# Side-chain replacements in a minibinder against a putative gypsy-type transposase domain protein

The target was a protein from Acereae annotated as containing a putative gypsy-type transposase domain, and the sequence used may represent a single domain of it. The binding site was a largely helical surface bordered by loops.

Target sequence: MSGIPKSVELRAPLGCERADWDIPEWTCFYEYTLRLGFRFPVPELVCRLLKYFDLAPGQLMPNSWRILLSLTVLQETHNIRFGLGCVLHNYYLKEHVGDQGRYILTPRNFAKRLITDTTTNHRFWKDTYFFAKGPPIDGP

Starting design, a 66-residue minibinder: GKEEAEEFLKNFMDNFPDVLKTMEEVVKEADKKGEFNYKTLRKIAKKKLKNHKEMFDAYREFMAAQ

This is the structural model for those sequences.
Amino acid sequence: MSGIPKSVELRAPLGCERADWDIPEWTCFYEYTLRLGFRFPVPELVCRLLKYFDLAPGQLMPNSWRILLSLTVLQETHNIRFGLGCVLHNYYLKEHVGDQGRYILTPRNFAKRLITDTTTNHRFWKDTYFFAKGPPIDGP
Amino acid sequence: GKEEAEEFLKNFMDNFPDVLKTMEEVVKEADKKGEFNYKTLRKIAKKKLKNHKEMFDAYREFMAAQ
Repeated sequence: MSGIPKSVELRAPLGCERADWDIPEWTCFYEYTLRLGFRFPVPELVCRLLKYFDLAPGQLMPNSWRILLSLTVLQETHNIRFGLGCVLHNYYLKEHVGDQGRYILTPRNFAKRLITDTTTNHRFWKDTYFFAKGPPIDGP
Repeated sequence: GKEEAEEFLKNFMDNFPDVLKTMEEVVKEADKKGEFNYKTLRKIAKKKLKNHKEMFDAYREFMAAQ
């Protein structure tokens, strides 16, 4: 598993465990994040966003992860570092009407969004998840 | 100076409209292939954003010198 440091441990849920359970030392991630190609530890920008809003990773809707991935790629191709202020200047978090406690990164200016057609084949994205232990979300 | 450079990057979406439009094309191409993931996005972005990199670097250097 390239991109997973030795200090991060991954495990499948036990049959009795659910994604929204509070399990000490373990953090739930949906499989969708791995399919996007995010690695552990997750990018600093993602960690800072989650910590700033006190969110678990599963509280970001898949389109939010797609936006964050796109920004990560843009950072790398131009050798720049977006601060959290850059993200919040251009986006805000909006609670999803049909899924309380989950949030969508929403462009403040819709004409300047990175992702325009996000009707996804991810209707069942909540069905597949895993737990990570260690510093998967370790930032300043 | 440093405060101007930070404000410039904060307003990234406003200052680089051609980059954003090209990135939208990158995203659409990856999505069309059914392969919206880091590896695919990086591959396409490297091709499509090549022409913009020099302009962006020039802007960044210009802003840092102010």

All structures and binding outcomes described here came from computation, with no experimental measurement behind them.

A target helix bearing Arg66, Leu69, Ser70, Val73, Leu74, Glu76, Thr77 and His78 ran through the site. Around it lay target Leu36, the Asn79 to Phe82 loop, the Cys86 to Tyr91 segment and the Lys112 to Ile115 loop. The binder met this surface with two helices and their connecting loop. In each round, a variant was compared with the incumbent, the best design up to that point. All replacements were in the binder.

## The central target helix and its flanks

In round 1, Leu41Phe lowered predicted affinity. Leu41, in binder helix 2, had rested against target Leu69 and Val73, whereas the variant could not be placed reliably. A rigid aromatic ring may have been too bulky for this space, and leucine was kept.

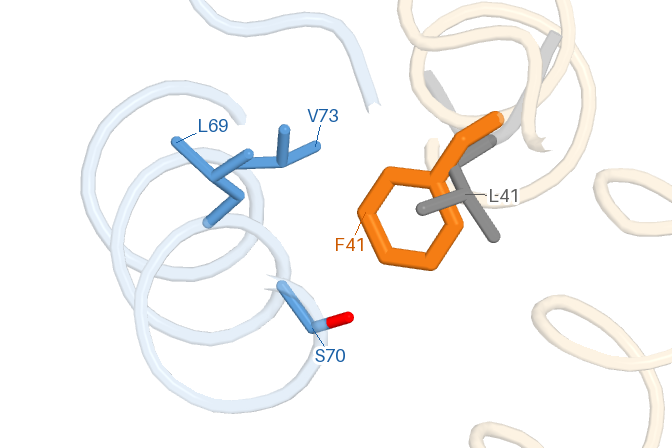
Leu41Phe is shown near target Leu69, Ser70 and Val73, with the old side chain gray, the new one orange and target residues blue. These views use one predicted model apiece and draw its polar contacts as dashes; the text goes by what most predictions agree on, which may be fewer bonds.

Round 2 combined Leu9Arg, Phe56Trp and Arg60Gly and gave a far poorer predicted binder. Leu9 in helix 1 had only grazed target Arg81 and Cys86. In helix 2, Phe56 had lain against target His78 and Ile80, and Arg60 had hydrogen-bonded to the target backbone at His78 and Asn79. Glycine cannot supply such side-chain bonds, but no dependable model emerged and no single replacement could be blamed.

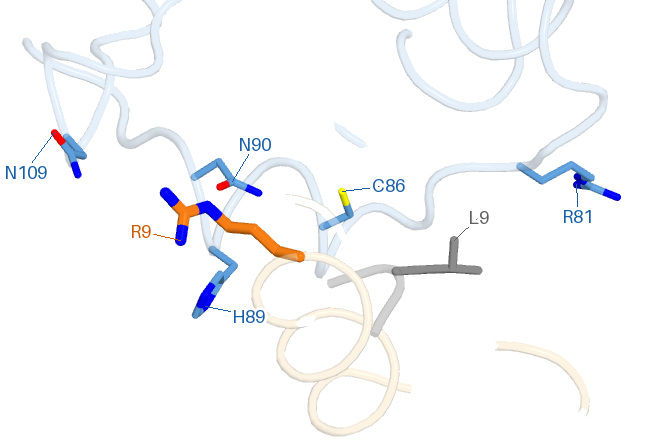
Leu9Arg is overlaid on the earlier design's pose near target Arg81, Cys86, His89 and Asn90.

Met23Ile, in round 3, was predicted to be very harmful. Met23 had reached from helix 1 to target Ser70, Val73 and Leu114, and with isoleucine the binding mode became uncertain. Both residues are hydrophobic, which suggested that methionine's length and flexibility mattered.

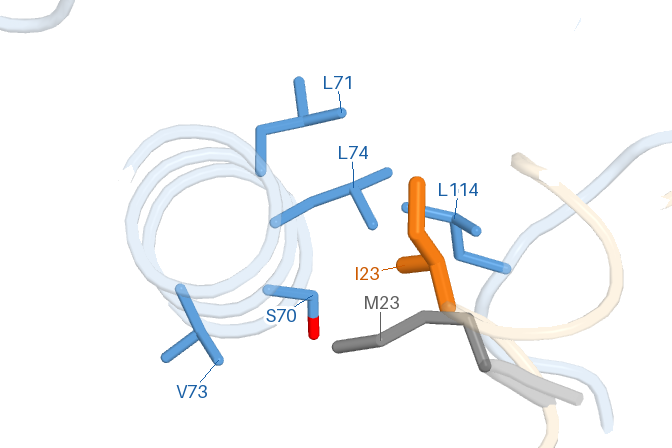
Met23Ile is overlaid on the earlier pose among target Ser70, Val73, Leu74 and Leu114.

With Asp31Tyr, Phe36Met and Leu49His in round 4, predicted binding was reduced. Asp31 in helix 1 had formed a salt bridge with target Arg66, Phe36 in the loop had nestled among target Leu36, Arg66, Leu69 and Ile115, and Leu49 in helix 2 had met target His78. The variant had no trustworthy placement. Either the missing charge or the altered packing could have been responsible.

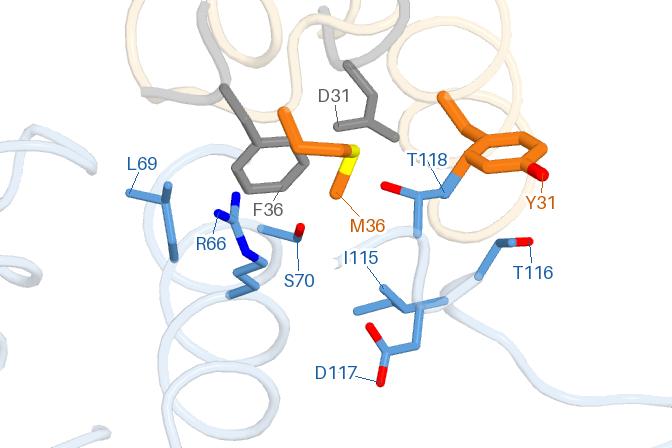
Phe36Met and Asp31Tyr are shown near target Arg66, Leu69, Ser70 and Ile115.

Round 5 introduced Met13Asn, Met23Glu and Arg60Leu, and predicted affinity was much lower. Met13 in helix 1 had contacted target Asn90, Tyr91, Lys112 and Leu114. No convincing complex was obtained. Placing a charge in the largely nonpolar surroundings of Met23 was one plausible cost, alongside reduced packing at position 13 and removal of the hydrogen-bonding side chain of Arg60.

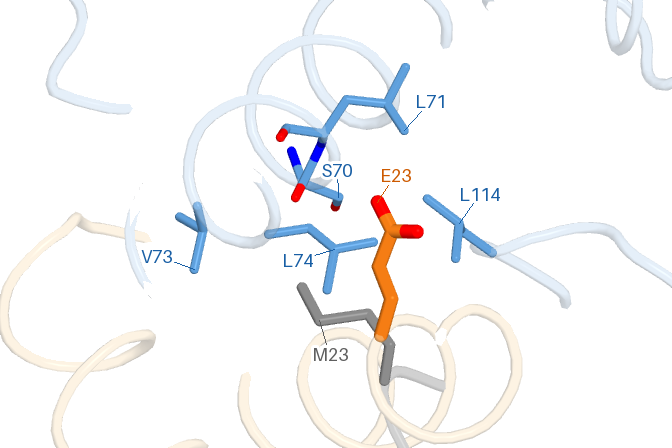
Met23Glu is superimposed on the earlier pose beside target Ser70, Val73, Leu74 and Leu114.

Lys10Ala, Asp31Arg and Phe36Ser together greatly reduced predicted binding in round 6. The backbone of Lys10 in helix 1 had hydrogen-bonded to target Asn90, a bond alanine could in principle retain. Arg31 might have been repelled by target Arg66, and Ser36 offered little nonpolar surface, but the model was too uncertain to confirm either effect. The starting design remained the incumbent.

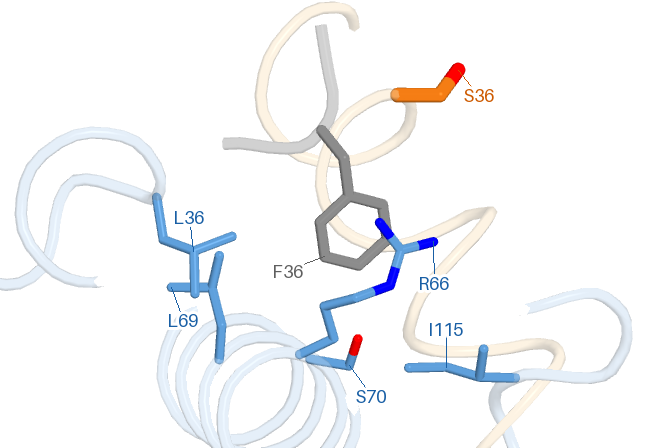
Phe36Ser is overlaid on the earlier pose with target Leu36, Arg66, Leu69 and Ile115.

In round 7, Arg42Tyr improved predicted binding. Arg42 in helix 2 had formed a salt bridge with target Glu76, whereas tyrosine lay against both Glu76 and Thr77. Elsewhere, binder Leu49 gained a backbone hydrogen bond to target His78, and binder Tyr59 settled against target Ile80. Exposed salt bridges compete with water, so the ring's broader packing may have been worth more. Tyr42 was carried forward.

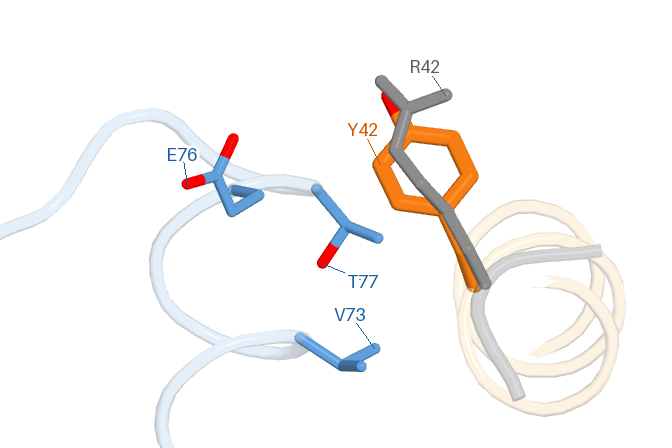
Arg42Tyr is shown beside target Val73, Glu76 and Thr77.

Round 8 repeated Leu41Phe, now next to Tyr42, and produced a much poorer predicted binder. Leucine had still been seated on target Leu69 and Val73, and phenylalanine again left the placement in doubt. A loss in both backgrounds strengthened the inference that room here was limited.

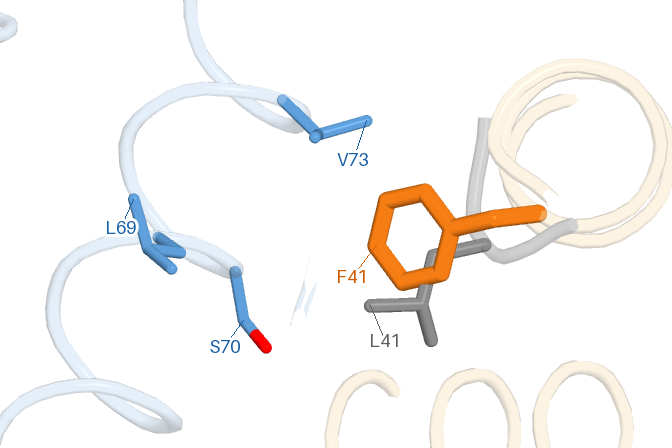
Leu41Phe is shown with target Leu69, Ser70 and Val73.

## The edges of the site near target His89 and His78

Lys10Arg, in round 9, was predicted to be helpful. In the incumbent, Lys10 had leaned on target Cys86 and His89, while arginine only brushed Gly85, Cys86, His89 and Asn90. Binder Glu24 gained a salt bridge with target Arg113, and binder Leu49 lost its backbone bond to target His78. The local contacts did not explain the gain, although a shift in seating might have. The variant became the incumbent.

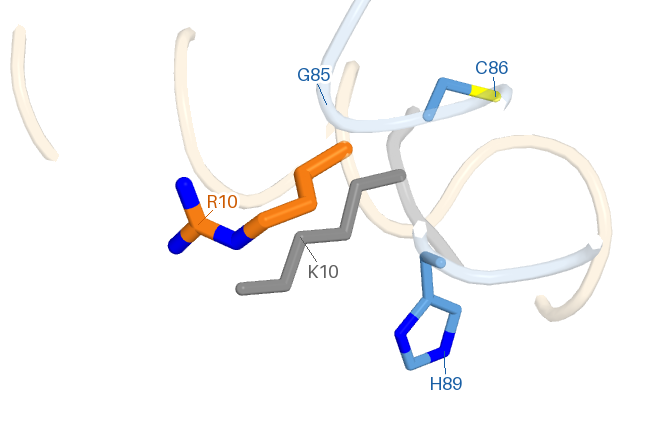
Lys10Arg is shown near target Gly85, Cys86 and His89.

Round 10 placed Lys46Tyr, Leu49His and Tyr59Glu in helix 2, and predicted binding was sharply reduced. Lys46 had scarcely reached target Thr77, Leu49 had adjoined target His78, and Tyr59 had covered target Ile80 while hydrogen-bonding to the backbone of Arg81. The complex could not be modelled with confidence. Greater polarity at positions 49 and 59 was a possible cause, but neither replacement was tested alone.

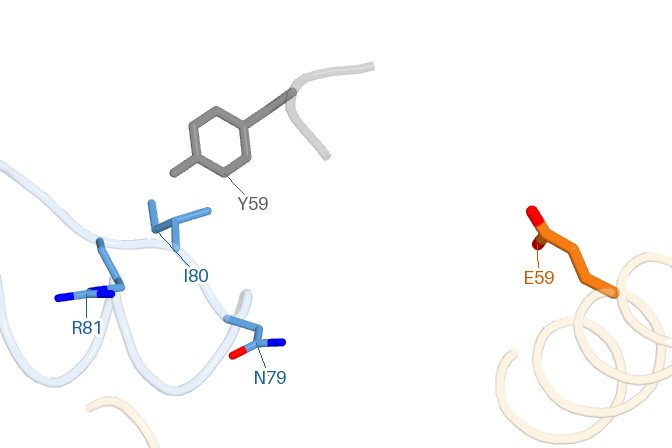
Tyr59Glu is superimposed on the earlier pose near target Asn79, Ile80 and Arg81.

After Lys53Gln in round 11, predicted affinity was lower. Lys53 in helix 2 had made no persistent target contact, and glutamine lightly touched target His78. Binder Tyr59 lost its hydrogen bond to the backbone of target Arg81, suggesting an indirect effect. Lysine was retained.

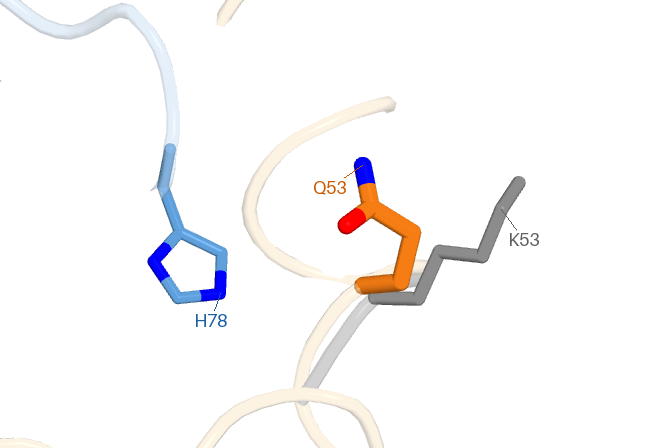
Lys53Gln is shown beside target His78.

Ala45Leu gave a poorer predicted binder in round 12. Ala45 in helix 2 had just reached target Val73 and Thr77. Leucine made fuller contact with Val73, but binder Met13 lost its packing on target Cys86, binder Glu24 its salt bridge to target Arg113, and binder Tyr59 its bond to target Arg81. The added bulk may have levered the binder away from these partners.

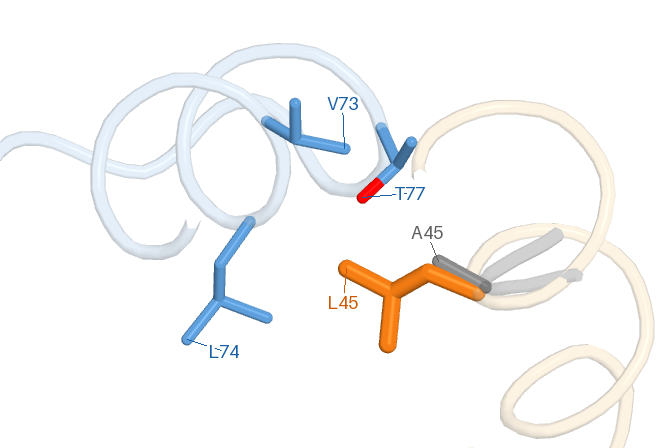
Ala45Leu is shown facing target Val73, Leu74 and Thr77.

In round 13, Lys46Glu was predicted to be harmful. Both side chains merely skimmed target Thr77, so the local contact offered no explanation. Elsewhere, binder Arg10 and Leu49 gained backbone hydrogen bonds to target Asn90 and His78, respectively, and binder Asn11 packed against target His89. Meanwhile, binder Met13, Glu24 and Asp31 lost their respective interactions with target Cys86, Arg113 and Thr118. The charge reversal was not kept.

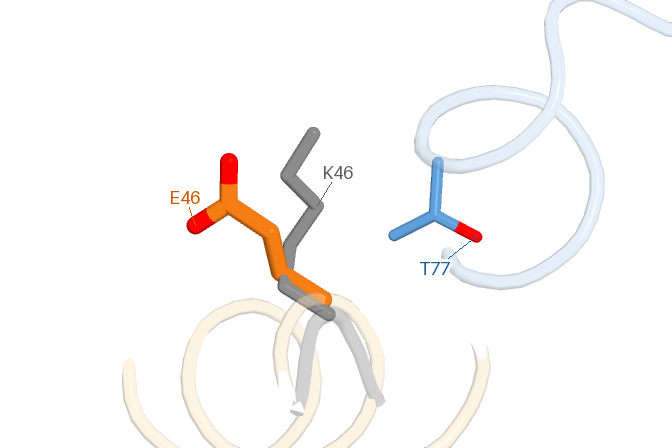
Lys46Glu is shown next to target Thr77.

## The target's Arg113 loop and central helix

Round 14 brought Asn11Gln, Glu24Met and Lys28Tyr into helix 1, with far lower predicted affinity. Asn11 had been in marginal contact with target His89, Glu24 had paired with target Arg113, and Lys28 had rested on target Thr118. Methionine could not preserve the salt bridge, but its share of the loss was unknown, and the variant had no well-defined binding mode.

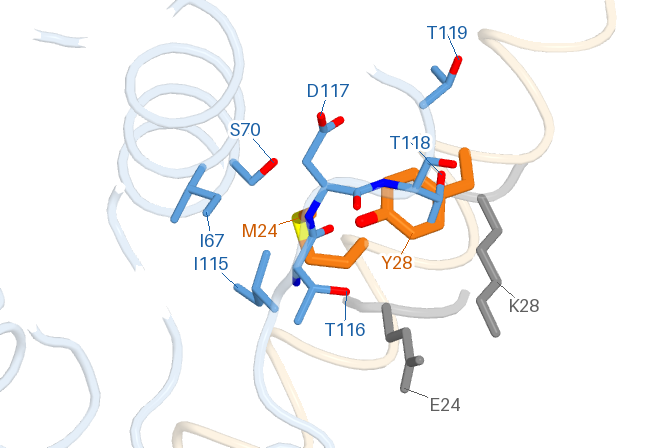
Glu24Met and Lys28Tyr are overlaid on the earlier pose near target Ser70, Ile115, Thr116 and Thr118.

Ala45Ser strongly reduced predicted binding in round 15. No reliable placement was found, and alanine's light contacts with target Val73 and Thr77 did not account for so large an effect. Serine is more polar and less favorable in a helix. Taken with the leucine result, this suggested a need for a small, nonpolar, helix-forming residue.

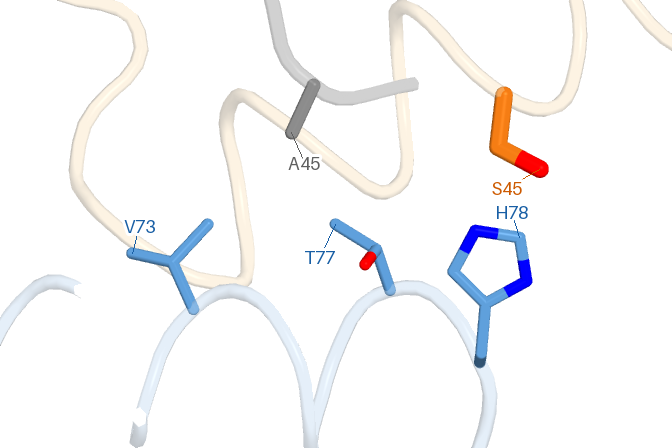
Ala45Ser is superimposed on the earlier pose beside target Val73, Thr77 and His78.

In round 16, Tyr38Glu yielded a far poorer predicted binder. Tyr38, at the start of helix 2, had packed against target Gly37, Leu69, Val73 and Glu76 and hydrogen-bonded to Glu76. Glutamate kept the main-chain hydrogen bond with target Leu36 and the contacts with Gly37 and Leu69, and added a salt bridge to target Arg39. However, it gave up target Val73 and brought a negative charge close to Glu76, while binder Glu24 lost its pairing with target Arg113. These costs apparently outweighed the new salt bridge.

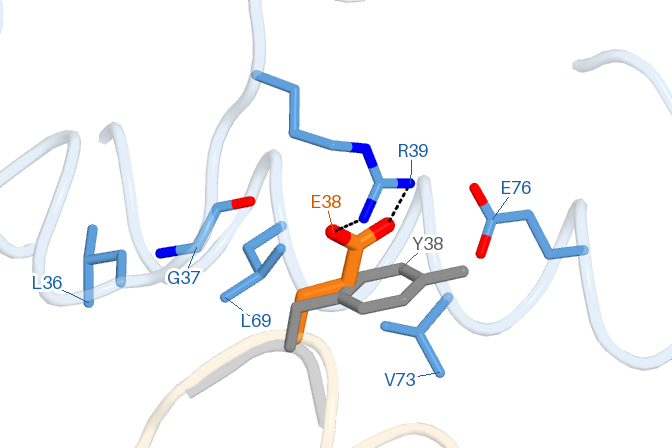
Tyr38Glu is shown among target Leu36, Gly37, Arg39, Leu69, Val73 and Glu76.

The round 17 combination of Lys21Gln, Phe36Asp and Phe56Leu was predicted to be highly harmful. Lys21 in helix 1 had lain along target Arg113, Phe36 against target Leu36, Arg66 and Leu69, and Phe56 against target His78 and Ile80. The variant's position was unresolved. Loss of aromatic packing was a reasonable explanation, though the individual effects could not be separated. The incumbent still carried only Arg42Tyr and Lys10Arg.

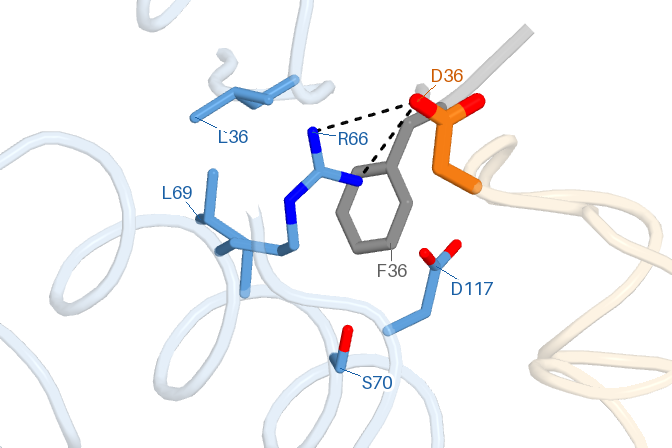
Phe36Asp is shown near target Leu36, Arg66, Leu69 and Asp117.

With Arg10Leu, Val27Ala and Lys28Tyr in round 18, predicted affinity was higher. All three lay in helix 1. Leu10 gave up arginine's glancing contacts around target Cys86 and His89, Tyr28 gave up lysine's contact with target Thr118, and neither found a steady partner. Ala27 still grazed target Ser70 and Ile115 but no longer Thr116 or Thr118.

Elsewhere, binder Phe12 and Phe16 gained packing on target Cys86, as did binder Leu20 on target Asn90. Binder Asp31 lost its hydrogen bond to target Thr118, and binder Asn37 its contact with target Leu36. Helix 1 may have resettled to make better use of its hydrophobic face, but no single replacement could be credited. All three were kept.

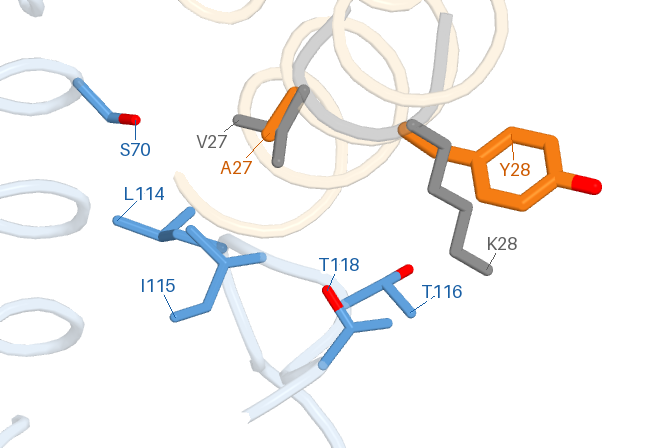
Val27Ala and Lys28Tyr are shown near target Ser70, Leu114, Ile115, Thr116 and Thr118.

## The interface as a whole

The round 18 variant was the best design overall and a far better predicted binder than the starting design, with a confidently modelled interface. It differed from the start by Lys10Leu, Val27Ala, Lys28Tyr and Arg42Tyr.

Final sequence: GKEEAEEFLLNFMDNFPDVLKTMEEVAYEADKKGEFNYKTLYKIAKKKLKNHKEMFDAYREFMAAQ

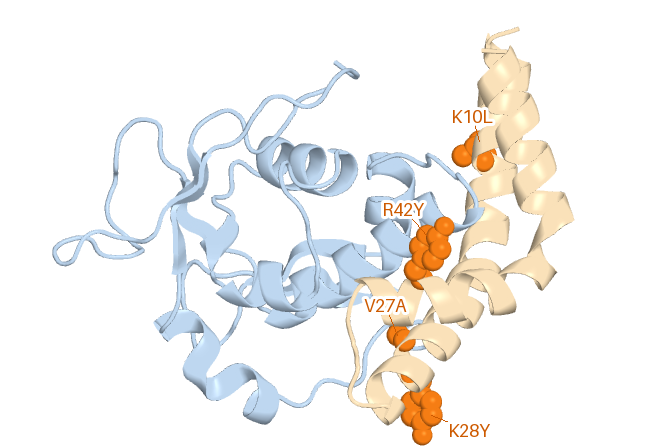
The whole final complex is shown with the target pale blue, the binder pale orange and side chains that differ from the start as orange spheres.

The predictions favored closely fitted hydrophobic packing along the central target helix: a flexible Met23 at target Ser70 and Leu74, an aliphatic Leu41 at target Leu69 and Val73, and a small Ala45 nearby. They also favored tyrosine at binder positions 38 and 42, around target Glu76. On helix 1, Phe12, Met13, Phe16 and Leu20 covered the target's Cys86 to Tyr91 segment, although none was varied alone.

Evidence from combined replacements more tentatively supported an acidic Asp31 and an aromatic Phe36 by target Arg66, a nonpolar Leu49 and Phe56 by target His78, and Tyr59 and Arg60 as hydrogen-bond donors to the target backbone. The predictions argued against branching at binder position 23, a ring at 41, added bulk or polarity at 45, negative charge at 38 or 46, and glutamine at 53. Overall, they favored preserving the fit of the whole binding face over gaining an isolated contact or salt bridge.